# Fitting an antibody to YiaG

An arginine, long and positively charged, sits on a helix of YiaG, a DNA-binding transcriptional regulator from Rhizobiaceae. With acidic side chains and several leucines nearby, it belongs to a site that offers an antibody both charged and oily surfaces.

The target sequence: MTHEPTHSETIRTAMATLGLNQPRFADELGVDQGTVSKWINGKANPSGPVLKLIDRLLADHESQAMAEASE

The starting antibody Fv, with heavy and light variable domains: VH: QVQLVQSGAEVKKPGSSVKVSCKASGGTFSFSPVSWVRQAPGQGLEYLGEVLPFFGHANYNKKFKGRVTITADKSTSTAYMELSSLRSEDTAVYYCARWYNSVRSGGYAFDYWGQGTMVTVSS VL: DVVMTQSPLSLPVTLGQPASISCRSSQSLVEFNGYTYLNWFQQRPGQSPRRLIYKASNRDSGVPDRFSGSGSGTDFTLKISRVEAEDVGVYYCMQDFHIPSTFGQGTKLEIK

Predicted structure:
């Protein structure tokens, strides 16, 4: 049985992976903190472009975090 | 091992500006904010602001709004803090720091500080 | 700005005895996901600061287990179970949730 993550799960996982708290995650995405709060609470959904931006940030993070961890 | 290496001490006149650099040595310029903190002689730590890792957005302590500019150059793994309209009260050691914690790769966390840059403002 | 208030500001402690430092925030530091963005830093004489505790209770790598952090919301405590000579220095709490981040005034720990 395949579980697809909710948008809230996606946002929480992204924040945890990037090591950014809610206000700084919002700043990076160009939205206010209240918008991120609504995504986490399930009161709104991030747009497709925002989700693609998050994916790009996660991909960039993974390559650089791996480089630093291998020191 | 990653280290943050700051530019050397500076002596400045009131009204001038100073630009302190902070270079990541031995590693990549990571996905953490670069924060700037100062400490006047005999005093506590005071947050100036930060530059965020992905798009260069900066956040500032309102006390310094208009006088502080914080930037980063990923191609050289270097962050900068520029403080303008210097006053004698700006005499302090200026630190850059990166505070990071992530659950990726087994919960990786680190805390890196530069060695500090003494900025002396005297007439 | 969020005000961080430390108590005490000066803490003389007998070697081998416990020490406790309090930090109070003027606003809640708890994010929706349950994380509390309160850090503790140590600054030994003549050195750059170093982080001891992040997210209120997590020790950074290499920090001795005699250091522990606790608290949530607005009231936080750093404890040292048995003070050693190397623990001399100034301890700062810092909130890293509200922008701008803010430090407490510092607590100077000394061996008496």

All structures and outcomes here are expectations from a structure prediction model, and real binding may differ. Numbering runs sequentially along each chain rather than by an antibody scheme. Antibody residues are marked heavy or light; all others are the target's.

Each candidate is compared with the parent sequence, the best design so far, which changes only when a candidate improves on it.

## Methionine in place of heavy Phe110, phenylalanine in place of light Ser101

Do these mutations do anything to binding? Yes, they are predicted to weaken it greatly.

In the parent sequence, light Ser101 in CDR-L3 hydrogen-bonds to target Arg24, while heavy Phe110 in CDR-H3 only grazes Glu68. The candidate cannot be placed reliably on the target. Losing serine's hydroxyl is a plausible cause, though either mutation could be responsible.

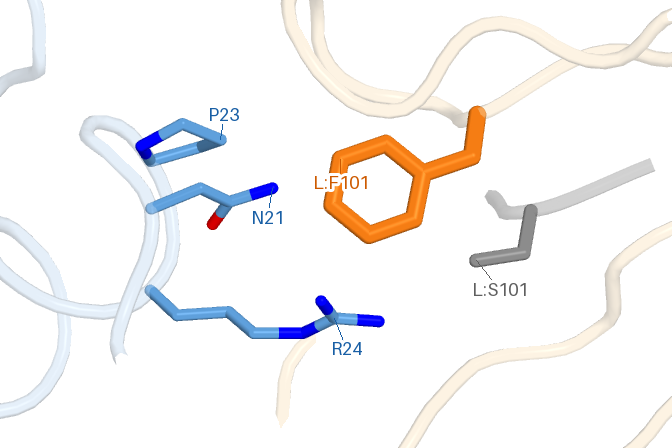
Phenylalanine in place of light Ser101 beside Asn21, Pro23 and Arg24, with the old side chain gray, the new one orange and target residues blue. These views use one predicted model apiece and draw its polar contacts as dashes; the description keeps to bonds found in a majority of the models.

## Asparagine in place of heavy Phe31, valine in place of heavy Phe54

Which way does affinity move with this pair? Downward, the model predicts.

Heavy Phe31 in CDR-H1 rests against target His61 and Gln64, and heavy Phe54 in CDR-H2 covers Leu18, Leu20, Glu28 and Leu57. Without the two rings, no dependable binding arrangement emerges, perhaps because the smaller replacements bury too little hydrophobic surface.

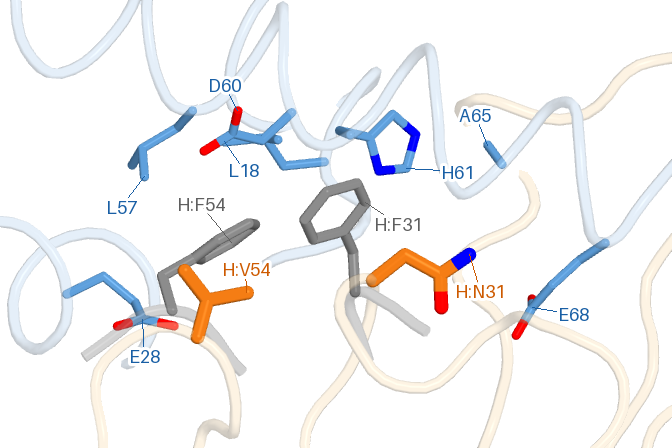
Heavy Asn31 and Val54 replacing phenylalanines, overlaid on the parent's pose near target Leu18, Glu28, Leu57 and His61.

## Tyrosine in place of heavy Phe54, histidine in place of heavy Arg104

Does binding get worse or better with this candidate? Better, by prediction, and both mutations carry forward.

Heavy Tyr54 keeps the contact with target Leu57, leaves Leu18, Leu20 and Glu28, and hydrogen-bonds to Asp60, a natural partner for a hydroxyl. In CDR-H3, heavy His104 meets Arg12 and Ala16, whereas the arginine has no stable partner. The antibody also shifts, adding CDR-H1 contacts with Gln64 and Ala65. Neither mutation can claim the gain alone.

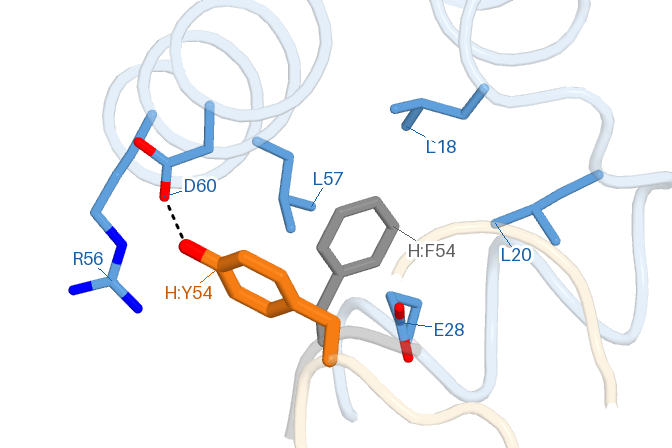
Tyrosine in place of heavy Phe54, near target Glu28, Leu57 and Asp60.

## Glutamine in place of light Phe97

Does this mutation weaken or strengthen binding? It weakens it, in the model.

Light Phe97 in CDR-L3 lies against target Pro23; glutamine merely brushes Pro23 and Asn21. The antibody moves, and heavy Ser30 loses its backbone hydrogen bond to Gln64. An aromatic face probably suits proline's ring better than a flexible amide does.

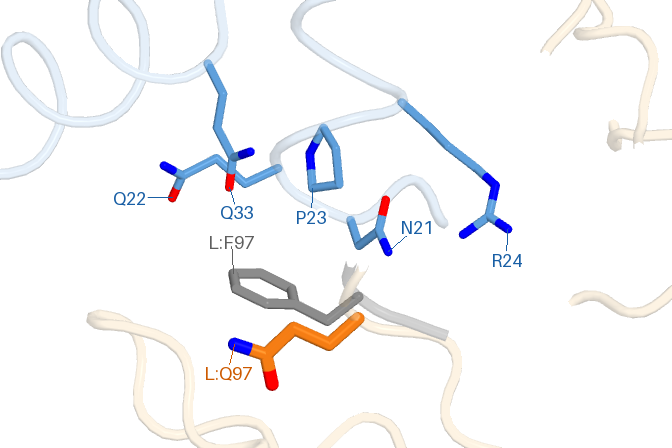
Glutamine in place of light Phe97, near target Asn21, Pro23 and Gln33.

## Proline in place of heavy Ser32

Is proline here harmful or helpful? Helpful, the prediction says, and it joins the parent sequence.

The serine has no lasting contact, and proline only skims target Leu18 and Gly19. Next door, heavy Phe31 trades Asp60 for Leu57. Direct contacts explain little, but proline's restricted backbone may hold CDR-H1 in a useful shape.

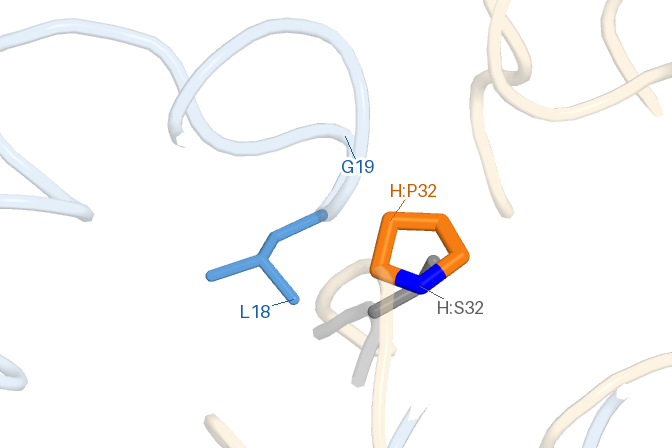
Proline in place of heavy Ser32, beside target Leu18 and Gly19.

## Aspartates in place of light Asn33 and Tyr37

Is this candidate a stronger binder than the parent sequence, or a weaker one? A stronger one, as modelled, and both mutations stay.

In CDR-L1, light Asp33 turns a faint contact with target Asn41 into a hydrogen bond. Light Asp37 bonds to Asn21, replacing tyrosine's packing there and its hold on Gln22, while light Tyr35 picks up Gln22 and Pro23. Carboxylates readily accept hydrogen bonds from asparagine, which may explain the joint gain.

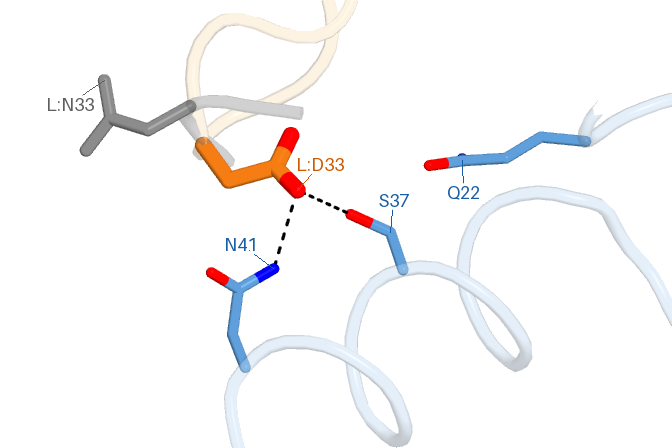
Aspartate in place of light Asn33, near target Gln22, Ser37 and Asn41.

## Tryptophan in place of heavy Leu52, aspartate in place of heavy Tyr100

Does this pair affect binding at all? Yes, predicted binding weakens sharply.

Heavy Leu52 in CDR-H2 fits against target Arg24 and Glu28. Tryptophan keeps both and adds Leu20, but heavy Pro33 loses Arg24. Heavy Asp100 presses on Gly19, which tyrosine hardly reaches. Crowding near the arginine or a partly buried charge could be costly; the contacts do not settle it.

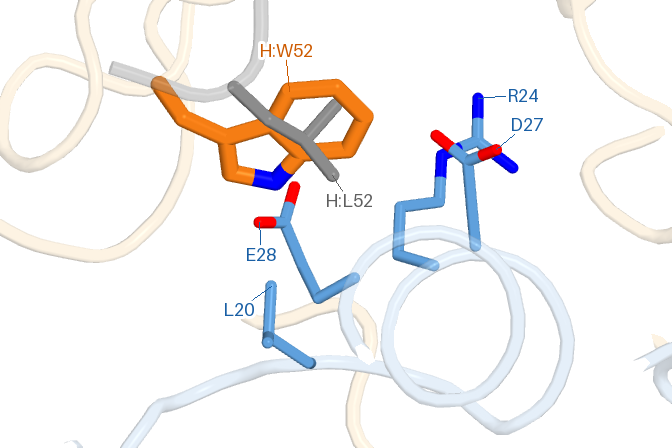
Tryptophan in place of heavy Leu52, among target Leu20, Arg24, Asp27 and Glu28.

## Isoleucine in place of heavy Ser102, glutamine in place of heavy His104

Where does affinity go with these CDR-H3 mutations? Nowhere much; it is expected to stay put.

Heavy Ile102 sits more firmly on target Ala16 than serine does. Heavy Gln104 swaps histidine's glancing contact with Thr13 for equally faint ones with Ala16 and Thr17. This edge of the interface seems to contribute little.

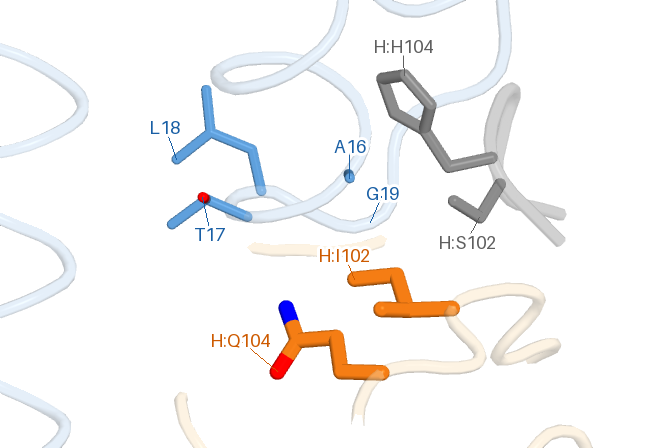
Heavy Ile102 and Gln104 replacing serine and histidine near target Ala16 and Thr17, with the parent overlaid on the new pose.

## Leucine in place of light Asp37, asparagine in place of light Ile99

Is binding better or worse with these two? Much worse, according to the model.

Light Leu37 still touches target Asn21, but its side chain cannot hydrogen-bond. Light Ile99 in CDR-L3 spans Pro23, Arg24 and Asp27, whereas asparagine retains only Pro23. The antibody repositions and loses the bond from light Asp33 to Asn41. Both mutations may contribute.

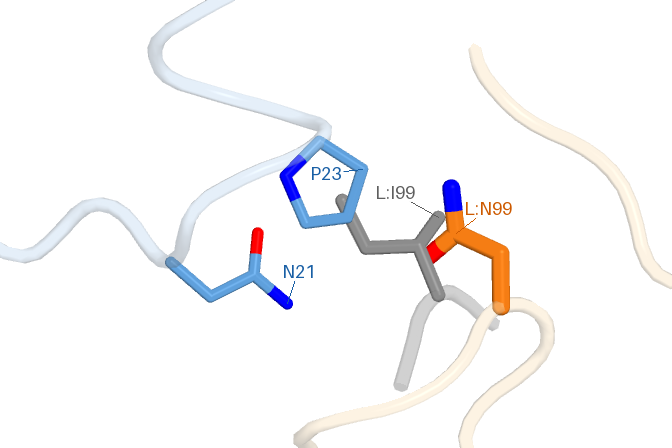
Asparagine in place of light Ile99 near target Asn21 and Pro23, with the parent overlaid on the new pose.

## Phenylalanine in place of heavy Tyr54

Does this reversal strengthen or weaken binding? It weakens computed binding.

The ring still touches target Asp60, but loses the hydrogen bond and exchanges Leu57 for His61. Heavy Ser30 also gives up its backbone bond to Gln64. Since only the hydroxyl is removed, its bond to Asp60 probably helps anchor the heavy chain.

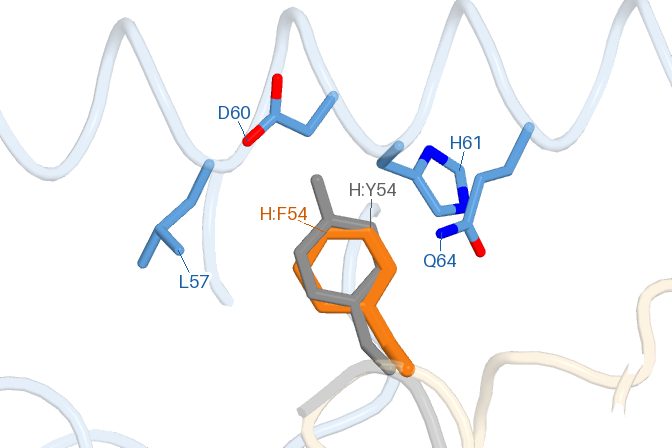
Phenylalanine in place of heavy Tyr54 near target Leu57, Asp60 and His61, with the parent overlaid on the new pose.

## Leucine in place of heavy Phe55, tyrosine in place of light Ser101

Are these mutations helpful or harmful? Very harmful, the model suggests.

Heavy Phe55 leans on target Glu28 and Leu57, while leucine scarcely reaches Glu28. Light Tyr101 lies against Arg24 without serine's hydrogen bond, and the antibody shifts. Both candidates with a ring at light 101 fare badly, hinting at limited room, although each carries a second mutation.

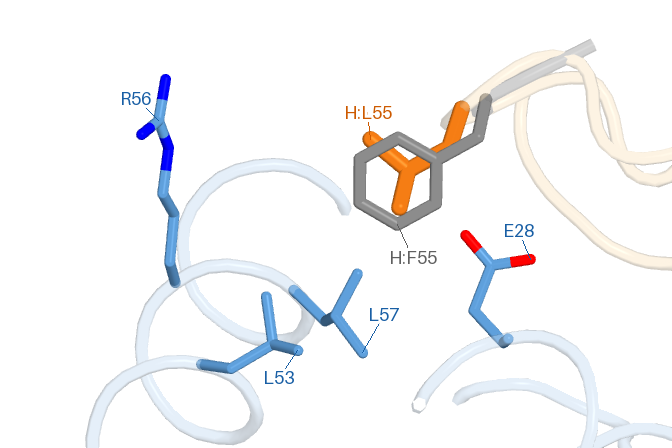
Leucine in place of heavy Phe55, near target Glu28, Leu53 and Leu57.

## Tryptophan in place of light Ile99

Which describes this candidate, a stronger binder or a weaker one? A far weaker one, by prediction.

Isoleucine's contacts with target Pro23, Arg24 and Asp27 vanish, and tryptophan finds no consistent replacement. CDR-L1 also loses its hydrogen bond to Asn41. Hydrophobicity alone seems insufficient, with the indole probably too large for the space.

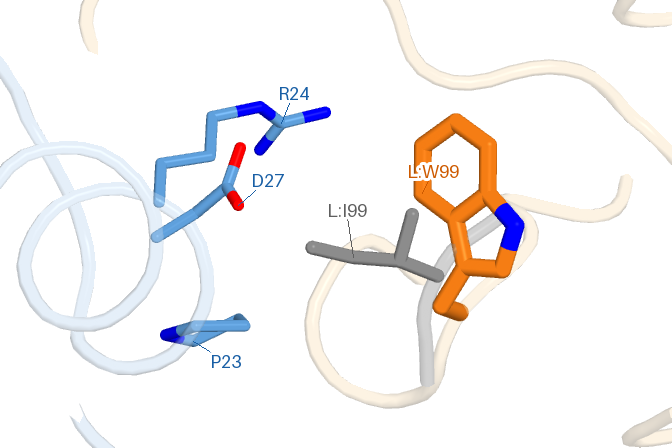
Tryptophan in place of light Ile99, with target Pro23, Arg24 and Asp27.

## Aspartate in place of heavy Glu50, histidine in place of heavy Asn101

Do these mutations change binding? Not really; together they are predicted to be neutral.

Although shorter than glutamate, heavy Asp50 in CDR-H2 preserves the salt bridge with target Arg24, so charge may matter more than reach. Heavy His101 grazes Ala16 and Gly19 instead of Asn21, remaining peripheral.

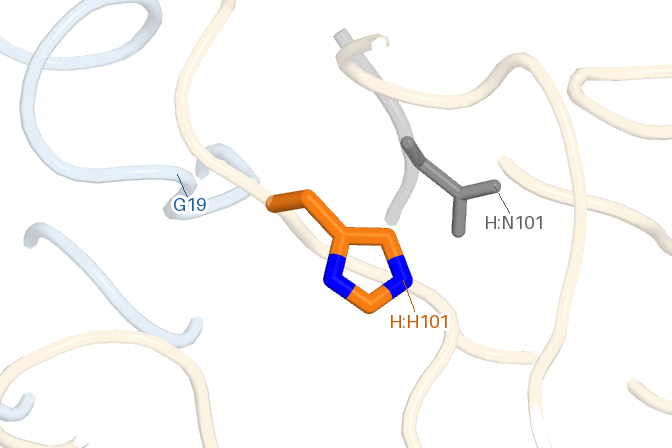
Histidine in place of heavy Asn101 near target Gly19, with the parent overlaid on the new pose.

## Glutamate in place of heavy His104

In which direction does glutamate move affinity? Neither; modelled affinity holds about level.

A faint contact with target Thr13 becomes a faint one with Ala16. This tolerance suggests that heavy Tyr54, more than heavy His104, accounts for their earlier shared gain.

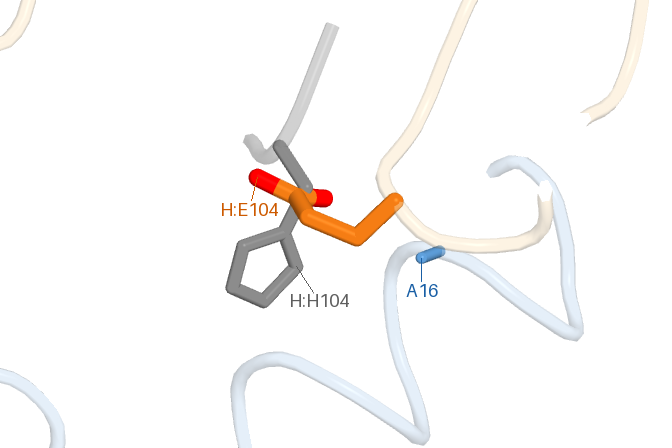
Glutamate in place of heavy His104 near target Ala16, with the parent overlaid on the new pose.

## Tyrosine in place of heavy Phe31, glutamate in place of light Ile99

Does binding get better or worse with this combination? Far worse, the computation indicates.

Heavy Tyr31 keeps target Leu18 but leaves Leu57 and His61 for Leu20 and a hydrogen bond to Glu28. Light Glu99 abandons isoleucine's packing and puts a negative charge near Asp27. Repulsion and lost packing plausibly outweigh the new bond.

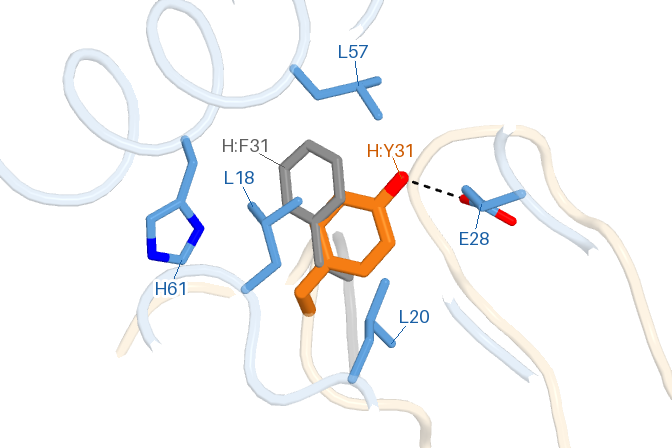
Tyrosine in place of heavy Phe31, among target Leu18, Leu20, Glu28, Leu57 and His61.

## Glutamate in place of light Ile99

On its own, does this mutation weaken or strengthen binding? It is predicted to weaken it.

Of isoleucine's three partners, glutamate packs only against target Pro23, and again approaches the like-charged Asp27. The drop is smaller than the previous candidate's, suggesting that heavy Tyr31 adds a cost in that pairing.

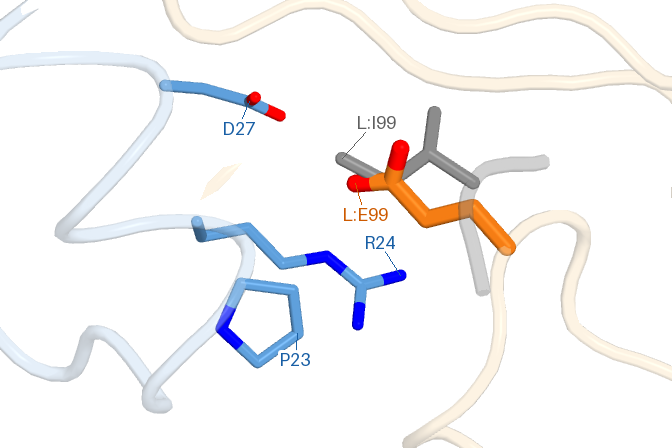
Glutamate in place of light Ile99, beside target Pro23, Arg24 and Asp27.

## Leucine in place of heavy Pro32, isoleucine in place of heavy Tyr108

Is this pair harmful or helpful? Harmful, as modelled.

Heavy Leu32 meets target Gly19 more fully than proline does, yet neighbouring heavy Pro33 loses Arg24. Neither side chain at heavy 108, in CDR-H3, steadily engages the target. Altered loop shape, from either mutation, is a possible cause.

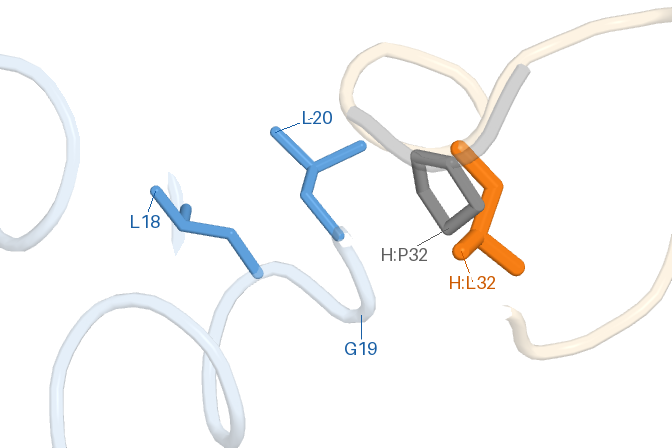
Leucine in place of heavy Pro32, beside target Leu18, Gly19 and Leu20.

## Leucine in place of heavy Tyr100

Is this a stronger or weaker binder than the parent sequence? Neither; it is expected to bind about equally.

Tyrosine only skims target Gly19, and leucine makes no lasting contact. The ring appears dispensable, so the earlier drop with heavy Trp52 and Asp100 more likely reflects what those residues introduce.

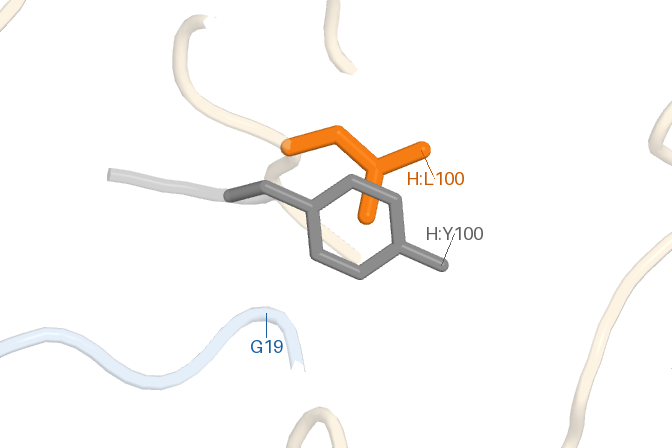
Leucine in place of heavy Tyr100, with target Gly19.

## What YiaG asks of a binder

The best design overall is the candidate that introduces the two light-chain aspartates: VH: QVQLVQSGAEVKKPGSSVKVSCKASGGTFSFPPVSWVRQAPGQGLEYLGEVLPYFGHANYNKKFKGRVTITADKSTSTAYMELSSLRSEDTAVYYCARWYNSVHSGGYAFDYWGQGTMVTVSS VL: DVVMTQSPLSLPVTLGQPASISCRSSQSLVEFDGYTDLNWFQQRPGQSPRRLIYKASNRDSGVPDRFSGSGSGTDFTLKISRVEAEDVGVYYCMQDFHIPSTFGQGTKLEIK

It carries heavy Pro32, Tyr54 and His104 with light Asp33 and Asp37. Its interface is modelled with confidence, and its predicted binding is far better than the starting antibody's.

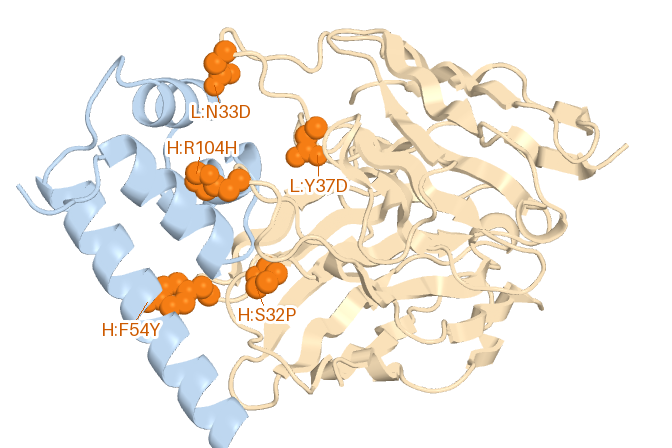
The final complex, with the target pale blue, the antibody pale orange and side chains that differ from the start as orange spheres.

The predictions favor surrounding target Arg24 with acids at heavy 50 (either length seems acceptable) and light 96, plus a small hydrogen-bonding serine at light 101. Alongside, light 99 does best as a compact, hydrophobic isoleucine, and light 97 prefers phenylalanine to glutamine.

Around target Leu57, they favor aromatic rings at heavy 31, 54 and 55, with heavy Tyr54 bonding to Asp60 and proline at heavy 32. Light Asp33 and Asp37, favored as a pair, engage target Asn41 and Asn21. Heavy 100, 101, 102 and 104 appear more forgiving.

The predictions argue against an acid or a bulky ring at light 99 and against removing heavy Tyr54's hydroxyl. More tentatively, since the evidence comes from paired mutations, they discourage shrinking the heavy-chain rings near target Leu57 or crowding target Arg24 with larger side chains.